# Tuning a minibinder for an archaeal sliding clamp

The target is an archaeal DNA polymerase sliding clamp.

Target sequence: MKVTFPQAKELKNILPTVVSFLSEGTFKANKDGIFLSSLDPANVAVILLDLYNNMFTEFEVDEEEKFTINLEDLKKILTRAKLKDQLTISTDKEKNKLLIEIKSKARKLFSLPLIESEGNFMELPSLDLPIKVEMDSKAFYDIIESAKVIADEIKLIADPNGPKISFVAEGELKDMKIDLTPQDESVLSMEVPSKASARYSVDYLYKLSKVAIISDTLLFRLDSGKPIWIDYKSTDKFKFGFVLAPRE

Starting binder: PLSPEARREFEEFLRRLKAAGLNPEDREFVRRLRSFADDPDPSDDEFLARLRFFADLFEPILNR

In silico complex, binder last:
């Protein structure tokens, strides 16, 4: 495959968060785009990255292919790109390498090895999670940052009477409760057709919430005792998603 | 080692995946679950929580 990002900005802004969860990335390239859908090392989260074909100014993918690379190495290479630099990324299966071309005033060409791996790519079906909240990403980050001072777990309680979503963290000596309603400026939409509650790792949500730098809003979806699914969208060109297992 | 009950739940999950058209042998998460099950000192509670996570992720095709 061979693809060209018109700017390095999006990949440079997304990659640090992906690296915080994954050391290796298995990408699937096909006619629709480039995709990552990978389980974290602890087997409690799935990291999802969709780079749609319309994100690229050049997009050459003949047949579906998968390739695995060291993400820290990619992150290091991308430190040599300015935000507005053009990136061309291609696979050379004969030489077993990923080629990265950074075009600014000068043309820089880097390579890194493709890792021989069965791959860590999960084909997930759509989940029907009925509790849905679209809200400001920075507001979500602030809630999780507040919870991080209190406890290792955060409980989300959805109440259809309101509607209302409560974020509850309880430590030994300190506690926190933050309520969101449709009247809050940070809330763009709220669908709570039924009562629900679930608990999640604050550490995982905190690492994810830093993605607020690439997207102004997020959509989270949940149900009682089910995984939480969080999507950050920036235009119709890419999506960053995260699915996190509940705590007991 | 895992309890017989936990192993039965794992094997049932694998049968349901196969019945839904997903080959379990080709899935990295299945390899990780087998590795967890073969750990010298596994926790039933941790294993079942991870198994439940995957069952929830694939629920739309397992509950047809």
């Amino acid at each position: 495959m061979k693809v060209t990002f018109p700017q390095a900005k999006e990949l440079k802004n997304i990659l640090p968060t992906v690296v915080s969860f994954l050391s290796e990335g298995t990408f699937k390239a096909n006619k629709d785009g480039i995709f990552l859908s990978s389980l974290d090392p602890a087997n409690v989260a799935v990291i999802l990255l969709d780079l749609y074909n319309n994100m690229f100014t050049e997009f050459e993918v003949d047949e579906e292919e998968k390739f695995t690379i060291n993400l820290e190495d990619l992150k290091k290479i991308l430190t040599r790109a300015k935000l507005k630099d053009q990136l061309t990324i291609s696979t050379d299966k004969e030489k077993n390498k990923l080629l990265i071309e950074i075009k600014s005033k000068a043309r820089k060409l880097f390579s890194l090895p493709l890792i021989e791996s069965e791959g860590n790519f999960m084909e997930l079906p759509s989940l029907d999670l009925p509790i849905k909240v679209e809200m400001d990403s920075k507001a979500f980050y602030d809630i999780i940052e507040s919870a991080k001072v209190i406890a290792d777990e955060i409980k989300l309680i959805a109440d259809p009477n309101g509607p209302k979503i409560s974020f509850v963290a309880e430590g030994e000596l300190k506690d926190m409760k933050i309520d969101l309603t449709p009247q809050d400026e940070s809330v763009l939409s709220m669908e709570v057709p039924s009562k629900a509650s679930a608990r999640y790792s604050v550490d995982y949500l905190y690492k994810l919430s830093k993605v607020a730098i690439i997207s102004d809003t997020l959509l989270f979806r949940l149900d009682s005792g089910k995984p939480i699914w969080i999507d950050y969208k920036s235009t119709d060109k890419f999506k960053f998603g995260f699915v996190l297992a509940p705590r007991e | 080692p895992l309890s017989p009950e936990a192993r039965r739940e794992f094997e049932e999950f694998l049968r349901r995946l196969k019945a839904a058209g997903l080959n379990p042998e080709d899935r990295e998460f299945v390899r990780r679950l087998r590795s967890f099950a073969d750990d010298p000192d596994p926790s039933d509670d941790e294993f079942l929580a991870r198994l439940r996570f995957f069952a929830d992720l694939f629920e739309p095709i397992l509950n047809r």

All structures and outcomes here are computed, and none rests on a measured affinity.

## Helix 2 and the facing side of helix 3

Round 1 tries Arg34Ala in binder helix 2, where the arginine makes no lasting target contact. Against the running best, the starting design, it is predicted to leave a far poorer binder. No reliable pose emerges, which the contacts don't explain.

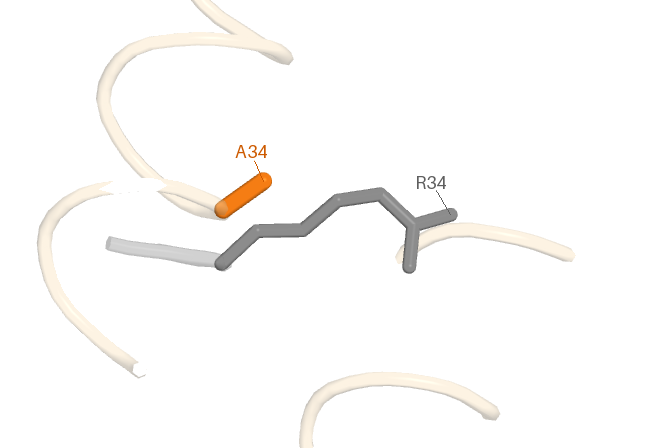
Arg34Ala, with no target residue near enough to draw (close-ups show old side chains gray, new ones orange and target residues blue). Dashes in these pictures mark polar contacts in a single prediction; the text follows the consensus of the predictions, so the two can differ.

Round 2 combines Arg31Asn with Leu57Phe and Phe58Arg in helix 3. Arg31 grazes target Glu118 and Gly119, Leu57 rests on target Leu124 and Val243, and Phe58 covers target Met122, Leu124 and Pro125. The modelled grip is far worse, with no settled pose. Charge on this greasy patch may hurt, but no mutation is isolated.

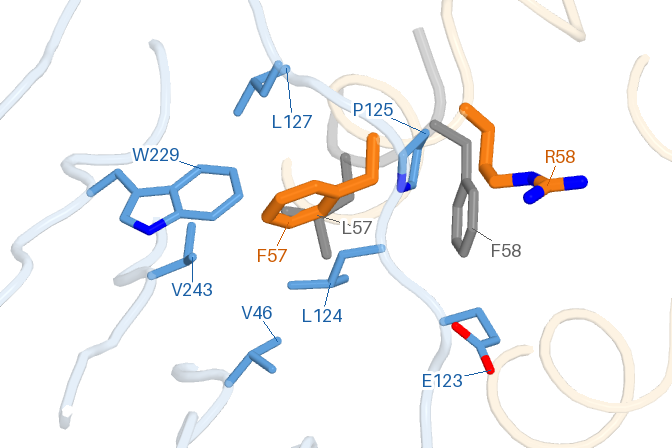
Leu57Phe and Phe58Arg near target Leu124, Pro125 and Val243.

Round 3 makes Arg27Gln, at a binder loop position without steady target contact. Predicted binding is judged better, so this becomes the running best. Glutamine makes no steady contact either, leaving the gain unexplained.

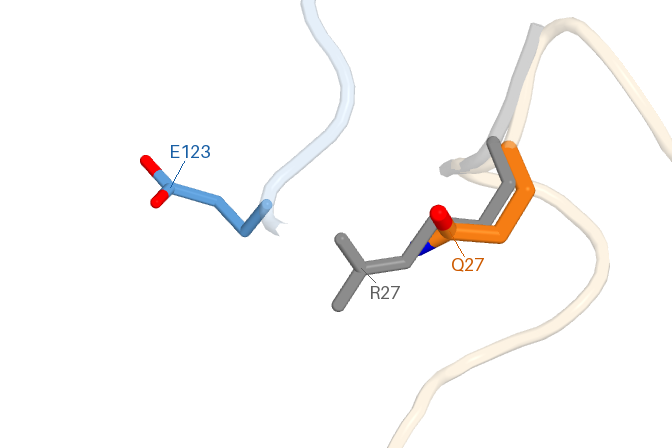
Arg27Gln with target Glu123.

Round 4 tries Arg32Leu, Phe53Leu and Phe54His. Arg32 touches target Leu39 and hydrogen-bonds to target Asn43 and the Asp40 backbone. Phe53 lies on target Val44, Pro227 and Ala245, and Phe54 on target Leu39 and Met122. The variant is expected to bind far more weakly and cannot be confidently placed. Both hydrogen bonding and nonpolar packing probably suffer.

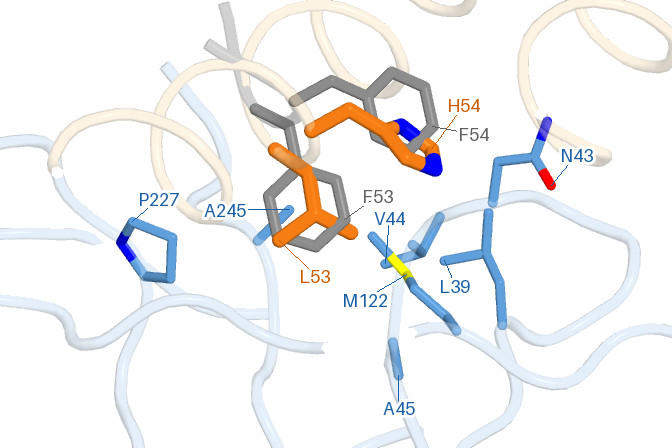
Phe53Leu and Phe54His near target Leu39, Met122 and Ala245.

Round 5 brings Glu28Tyr, Arg31Glu, Phe54Gln and Phe58Ile. Glu28 brushes target Gly119 and Asn120, Arg31 meets target Glu118, and the phenylalanines share target Met122. Together they are predicted to make a far poorer binder, of uncertain pose. Repulsion from target Glu118 and lost aromatic packing are both plausible.

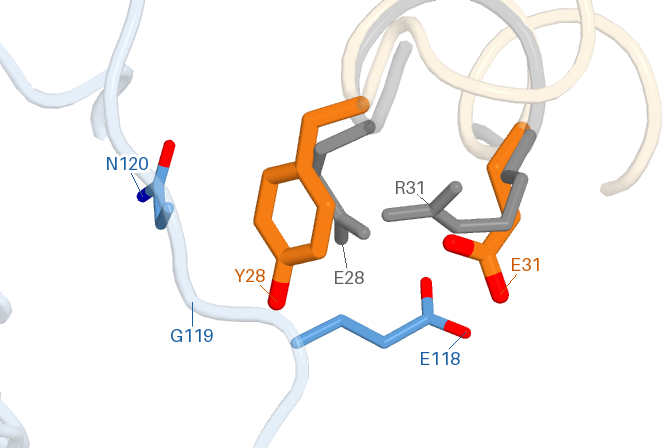
Glu28Tyr and Arg31Glu, overlaid on the earlier pose, beside target Glu118, Gly119 and Asn120.

Round 6 mutates three arginines: Arg32Val, Arg50Ile and Arg52Ser. Arg32 holds target Asp40 and Asn43, Arg50 leans on target Asn43 and Val44, and Arg52 sits near the like-charged target Lys226. The computed grip is far worse, without a trustworthy pose. Valine cannot supply Arg32's hydrogen bonds, though that may be only part of the cause.

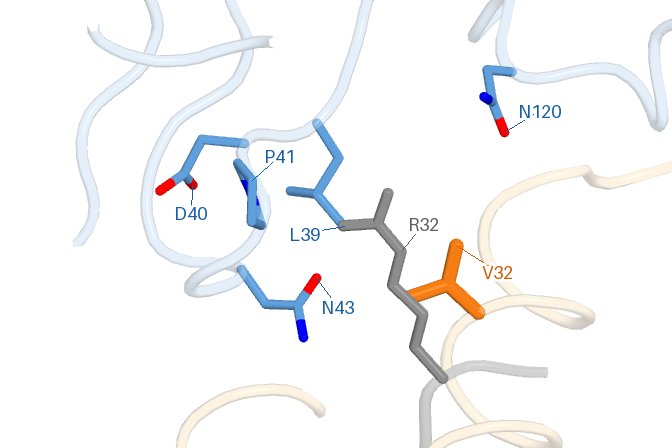
Arg32Val near target Leu39, Asp40 and Asn43.

## Helix 3 and the hydrophobic patch

Round 7 combines Phe29Trp, Arg50Val, Arg52Lys and Phe58Met. Phe29 touches target Met122, while Arg50 adjoins target Asn43 and Val44, Arg52 neighbors target Lys226, and Phe58 spans target Met122, Leu124 and Pro125. Predicted binding is judged better, and all four carry forward.

Trp29 keeps target Met122, Val50 only skims target Asn43, and Met58 retains just target Pro125. Lys52 hydrogen-bonds to the target's Gly225 backbone. Binder Phe53 adds target Ala45 and Val46, and binder Glu28 settles against target Gly119. Helix 3 may be seating better, but no single mutation can take credit.

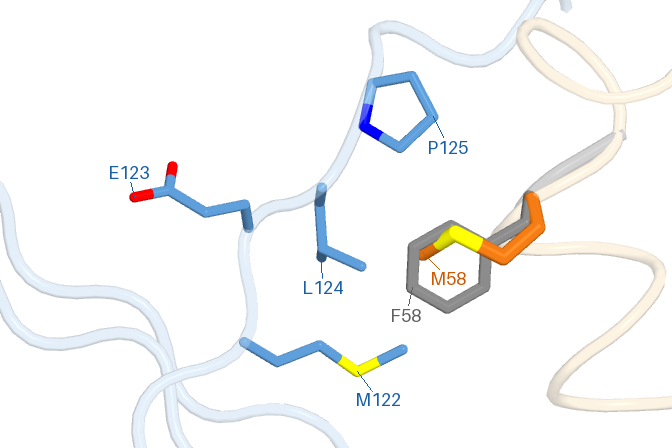
Phe58Met beside target Met122, Leu124 and Pro125.

Round 8 tests Leu57Phe alone, where leucine now contacts target Met122 and Leu124. The variant should bind far more weakly, by prediction, and lacks a dependable pose. The site is nonpolar, but a rigid ring probably doesn't fit.

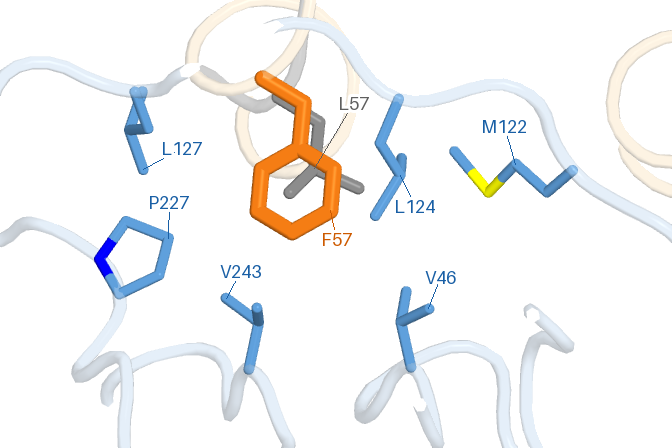
Leu57Phe among target Met122, Leu124 and Val243.

Round 9 isolates Phe53Leu. The ring nestles among target Asn43, Val44, Ala45, Val46, Pro227, Val243 and Ala245. Leucine is predicted to leave a far poorer binder, with no convincing placement. Hydrophobicity alone seems insufficient, and this pocket likely needs phenylalanine's shape.

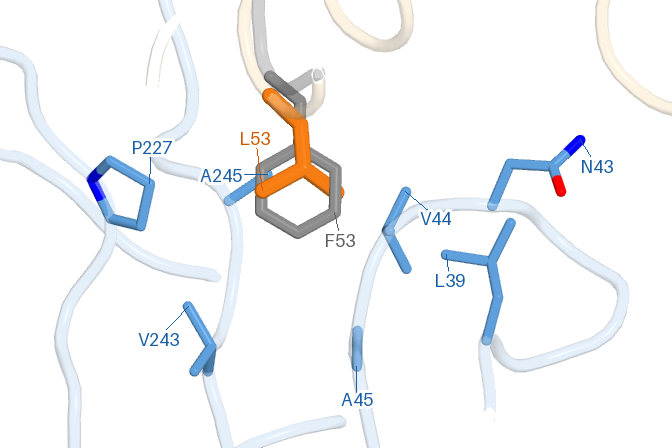
Phe53Leu near target Val44, Pro227 and Ala245.

Round 10 tries Glu28Asn, Arg32Lys, Phe53Trp and Leu57Arg. Glu28 touches target Glu118 and Gly119, Arg32 bonds to target Asp40 and Asn43, and Phe53 and Leu57 occupy the sites just described. The modelled grip is far worse and the pose unresolved. An oversized ring or a buried charge could be responsible.

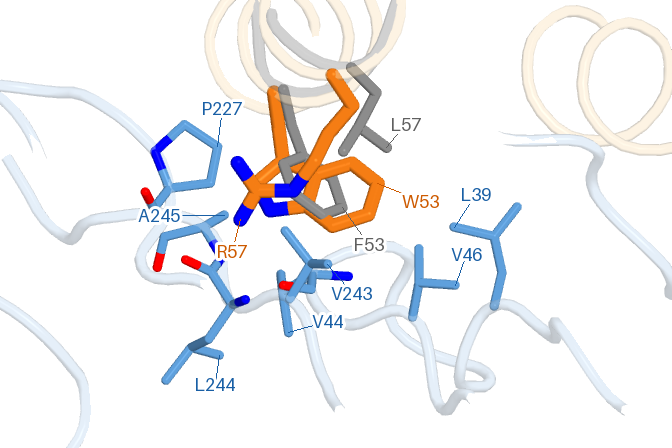
Phe53Trp and Leu57Arg, overlaid on the earlier pose, near target Val46, Pro227 and Val243.

Round 11 makes Ala49His in helix 3, where alanine has no steady target partner. Predicted binding is judged about equivalent, so the running best stands. Histidine hydrogen-bonds to the target's Pro246 backbone, perhaps gaining little over bonding with water.

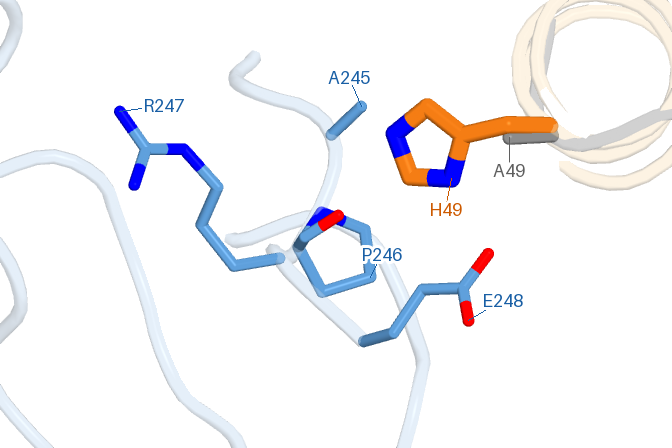
Ala49His beside target Pro246, Arg247 and Glu248.

Round 12 combines Val50Gln, Phe53Leu and Met58Phe. Val50 skims target Asn43, Phe53 fills its pocket, and Met58 touches target Pro125. The variant is computed to bind far more weakly, with no credible pose. Given round 9, Phe53Leu could account for that by itself.

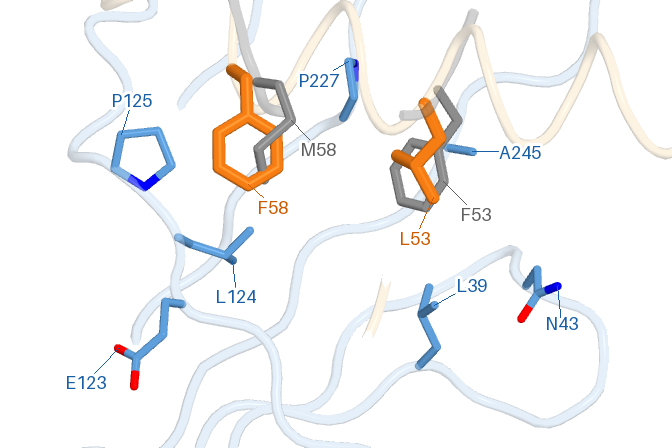
Phe53Leu and Met58Phe near target Pro125, Pro227 and Ala245.

## The rim, the core and the supporting scaffold

Round 13 brings Pro42Thr in a binder loop, plus Ala49His and Ile61Val. Of the old residues, only Ile61 holds a target contact, with Pro125. The trio is predicted to make a better binder and becomes the running best. Thr42 stays clear, His49 grazes target Val44 and Pro246, and Val61 keeps target Pro125. Ala49His alone was neutral, so the other mutations or the combination may matter, but the contacts don't show how.

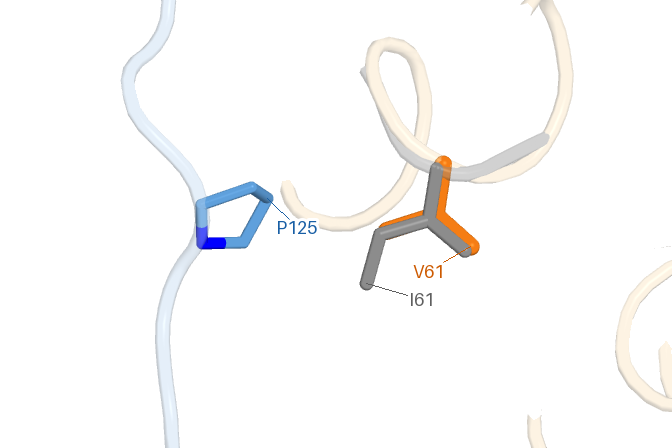
Ile61Val beside target Pro125.

Round 14 tries Glu28Asp, His49Gln, Phe53His and Asp56Ser. Glu28 now forms a salt bridge with target Lys66 and a hydrogen bond to the target's Phe121 backbone. His49 lightly touches the rim, Phe53 fills its pocket, and Asp56 pairs with target Lys226 while touching target Pro227. The predicted grip is far worse.

Asp28 keeps its predecessor's bonds and adds one to the target's Asn120 backbone, while Gln49 loses contact. His53 retains only target Ala245, Ser56 gives up the salt bridge, and binder Lys52 loses target Gly225. The losses along helix 3 probably outweigh the gains along helix 2.

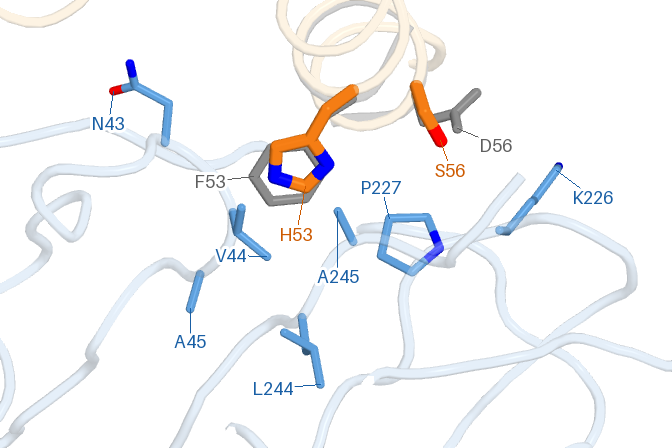
Phe53His and Asp56Ser near target Lys226, Pro227 and Ala245.

Round 15 makes Ser43Thr, at a binder loop residue with no stable target contact. Modelled binding is judged about the same, and the mutation is not kept. Threonine also stays off the target, as suits a neutral swap.

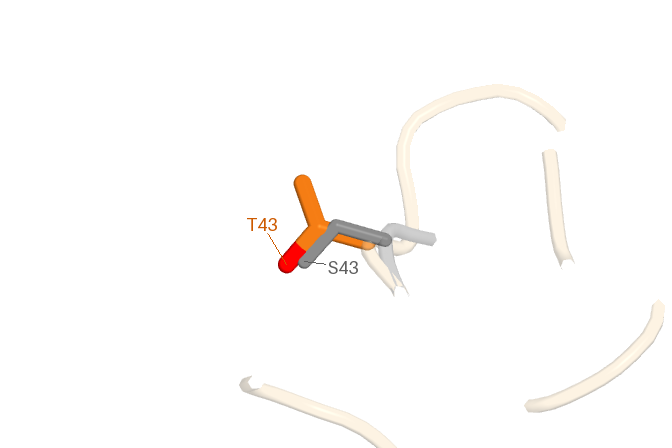
Ser43Thr, with no target residue close enough to show.

Round 16 isolates Arg32Leu, replacing the side chain that touches target Leu39 and bonds to target Asp40 and Asn43. The variant is predicted to bind more weakly. Leu32 rests on target Asn120 instead, and binder Arg31 picks up the target's Gly119 backbone. Apparently neither replaces the lost hydrogen bonds.

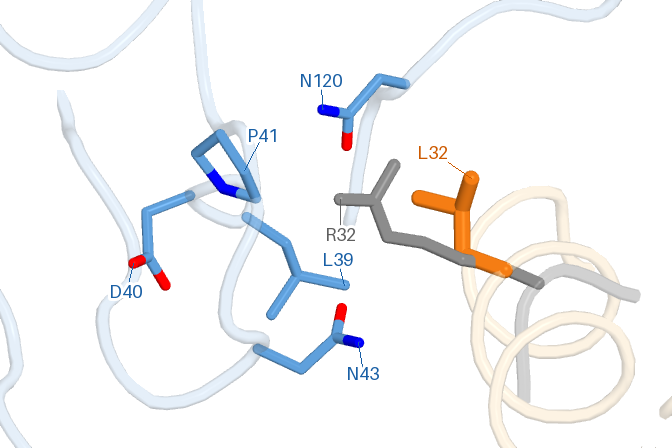
Arg32Leu near target Asp40, Asn43 and Asn120.

Round 17 combines Leu14Phe in helix 1 with Phe47Val and Ala55Arg in helix 3, all positions without steady target contact. The prediction is a poorer binder. The new residues engage nothing on the target either, so the contacts offer no explanation, though the binder's own packing may be disturbed.

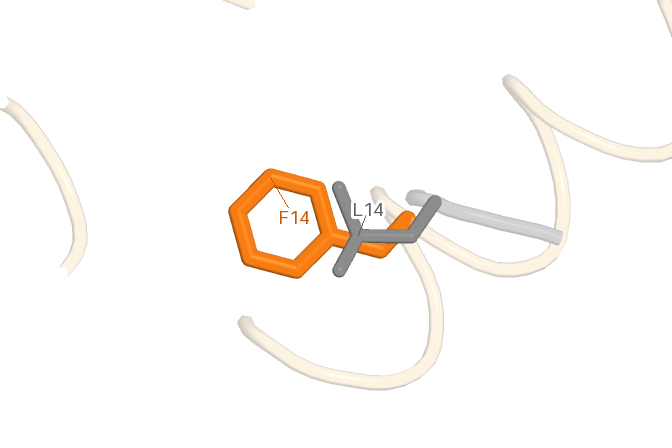
Leu14Phe, with no target residue within drawing range.

Round 18 tries Phe54Met, Leu57Trp and Met58Lys. Phe54 contacts target Leu39 and Met122, Leu57 target Met122 and Leu124, and Met58 target Pro125. The computed grip is far worse, and no clear pose appears. Crowding at 57 would echo round 8, but the other mutations may contribute.

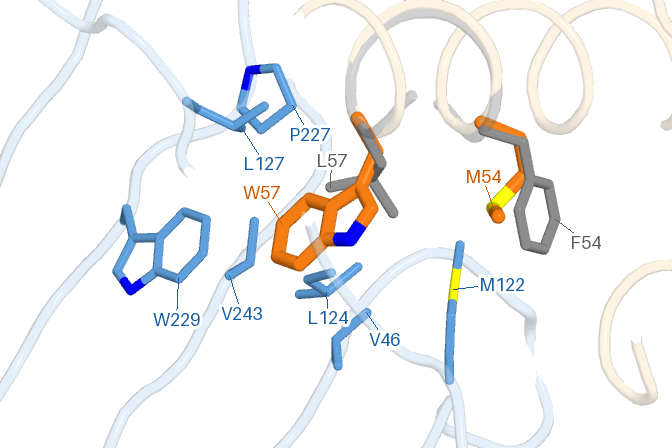
Leu57Trp and Phe54Met, overlaid on the earlier pose, near target Met122, Leu124 and Val243.

## What the clamp wants from a binder

The overall best is the round 13 design, predicted to bind far better than the start, with a confidently modelled interface. It carries Arg27Gln, Phe29Trp, Pro42Thr, Ala49His, Arg50Val, Arg52Lys, Phe58Met and Ile61Val.

Final binder: PLSPEARREFEEFLRRLKAAGLNPEDQEWVRRLRSFADDPDTSDDEFLHVLKFFADLMEPVLNR

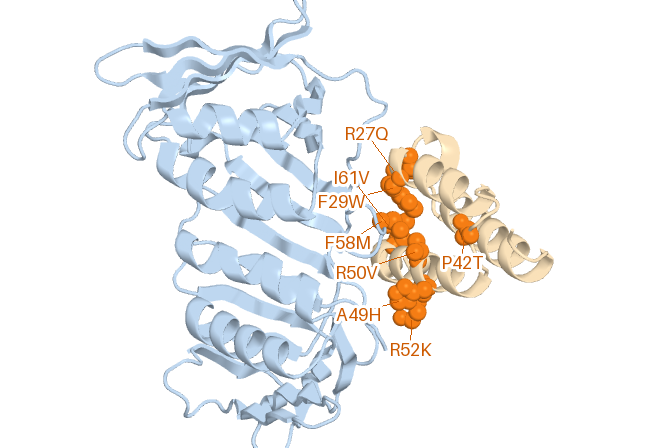
The final complex, with the target pale blue, the binder pale orange and side chains that differ from the start as orange spheres.

The predictions favor a closely fitted nonpolar core: binder Phe53 in the pocket around target Val44, Pro227 and Ala245, and binder Leu57 against target Met122 and Leu124. Binder Trp29 and Phe54 also cover target Met122, while binder Met58, Pro60 and Val61 gather on target Pro125, though none of these five was tested alone.

Around that core, the predictions favor binder Arg32 for its hydrogen bonds to target Asp40 and Asn43. The best model also pairs binder Glu28 with target Lys66, binder Arg31 with target Glu118, and binder Asp56 and Glu59 with target Lys226, while binder Lys52 reaches the target's Gly225 backbone.

The clearest changes to avoid are leucine at binder position 53 or 32, phenylalanine at 57, and alanine at 34, even though Arg34 has no steady target contact. On weaker evidence from combined mutations, the predictions also discourage charged or polar side chains in the nonpolar core.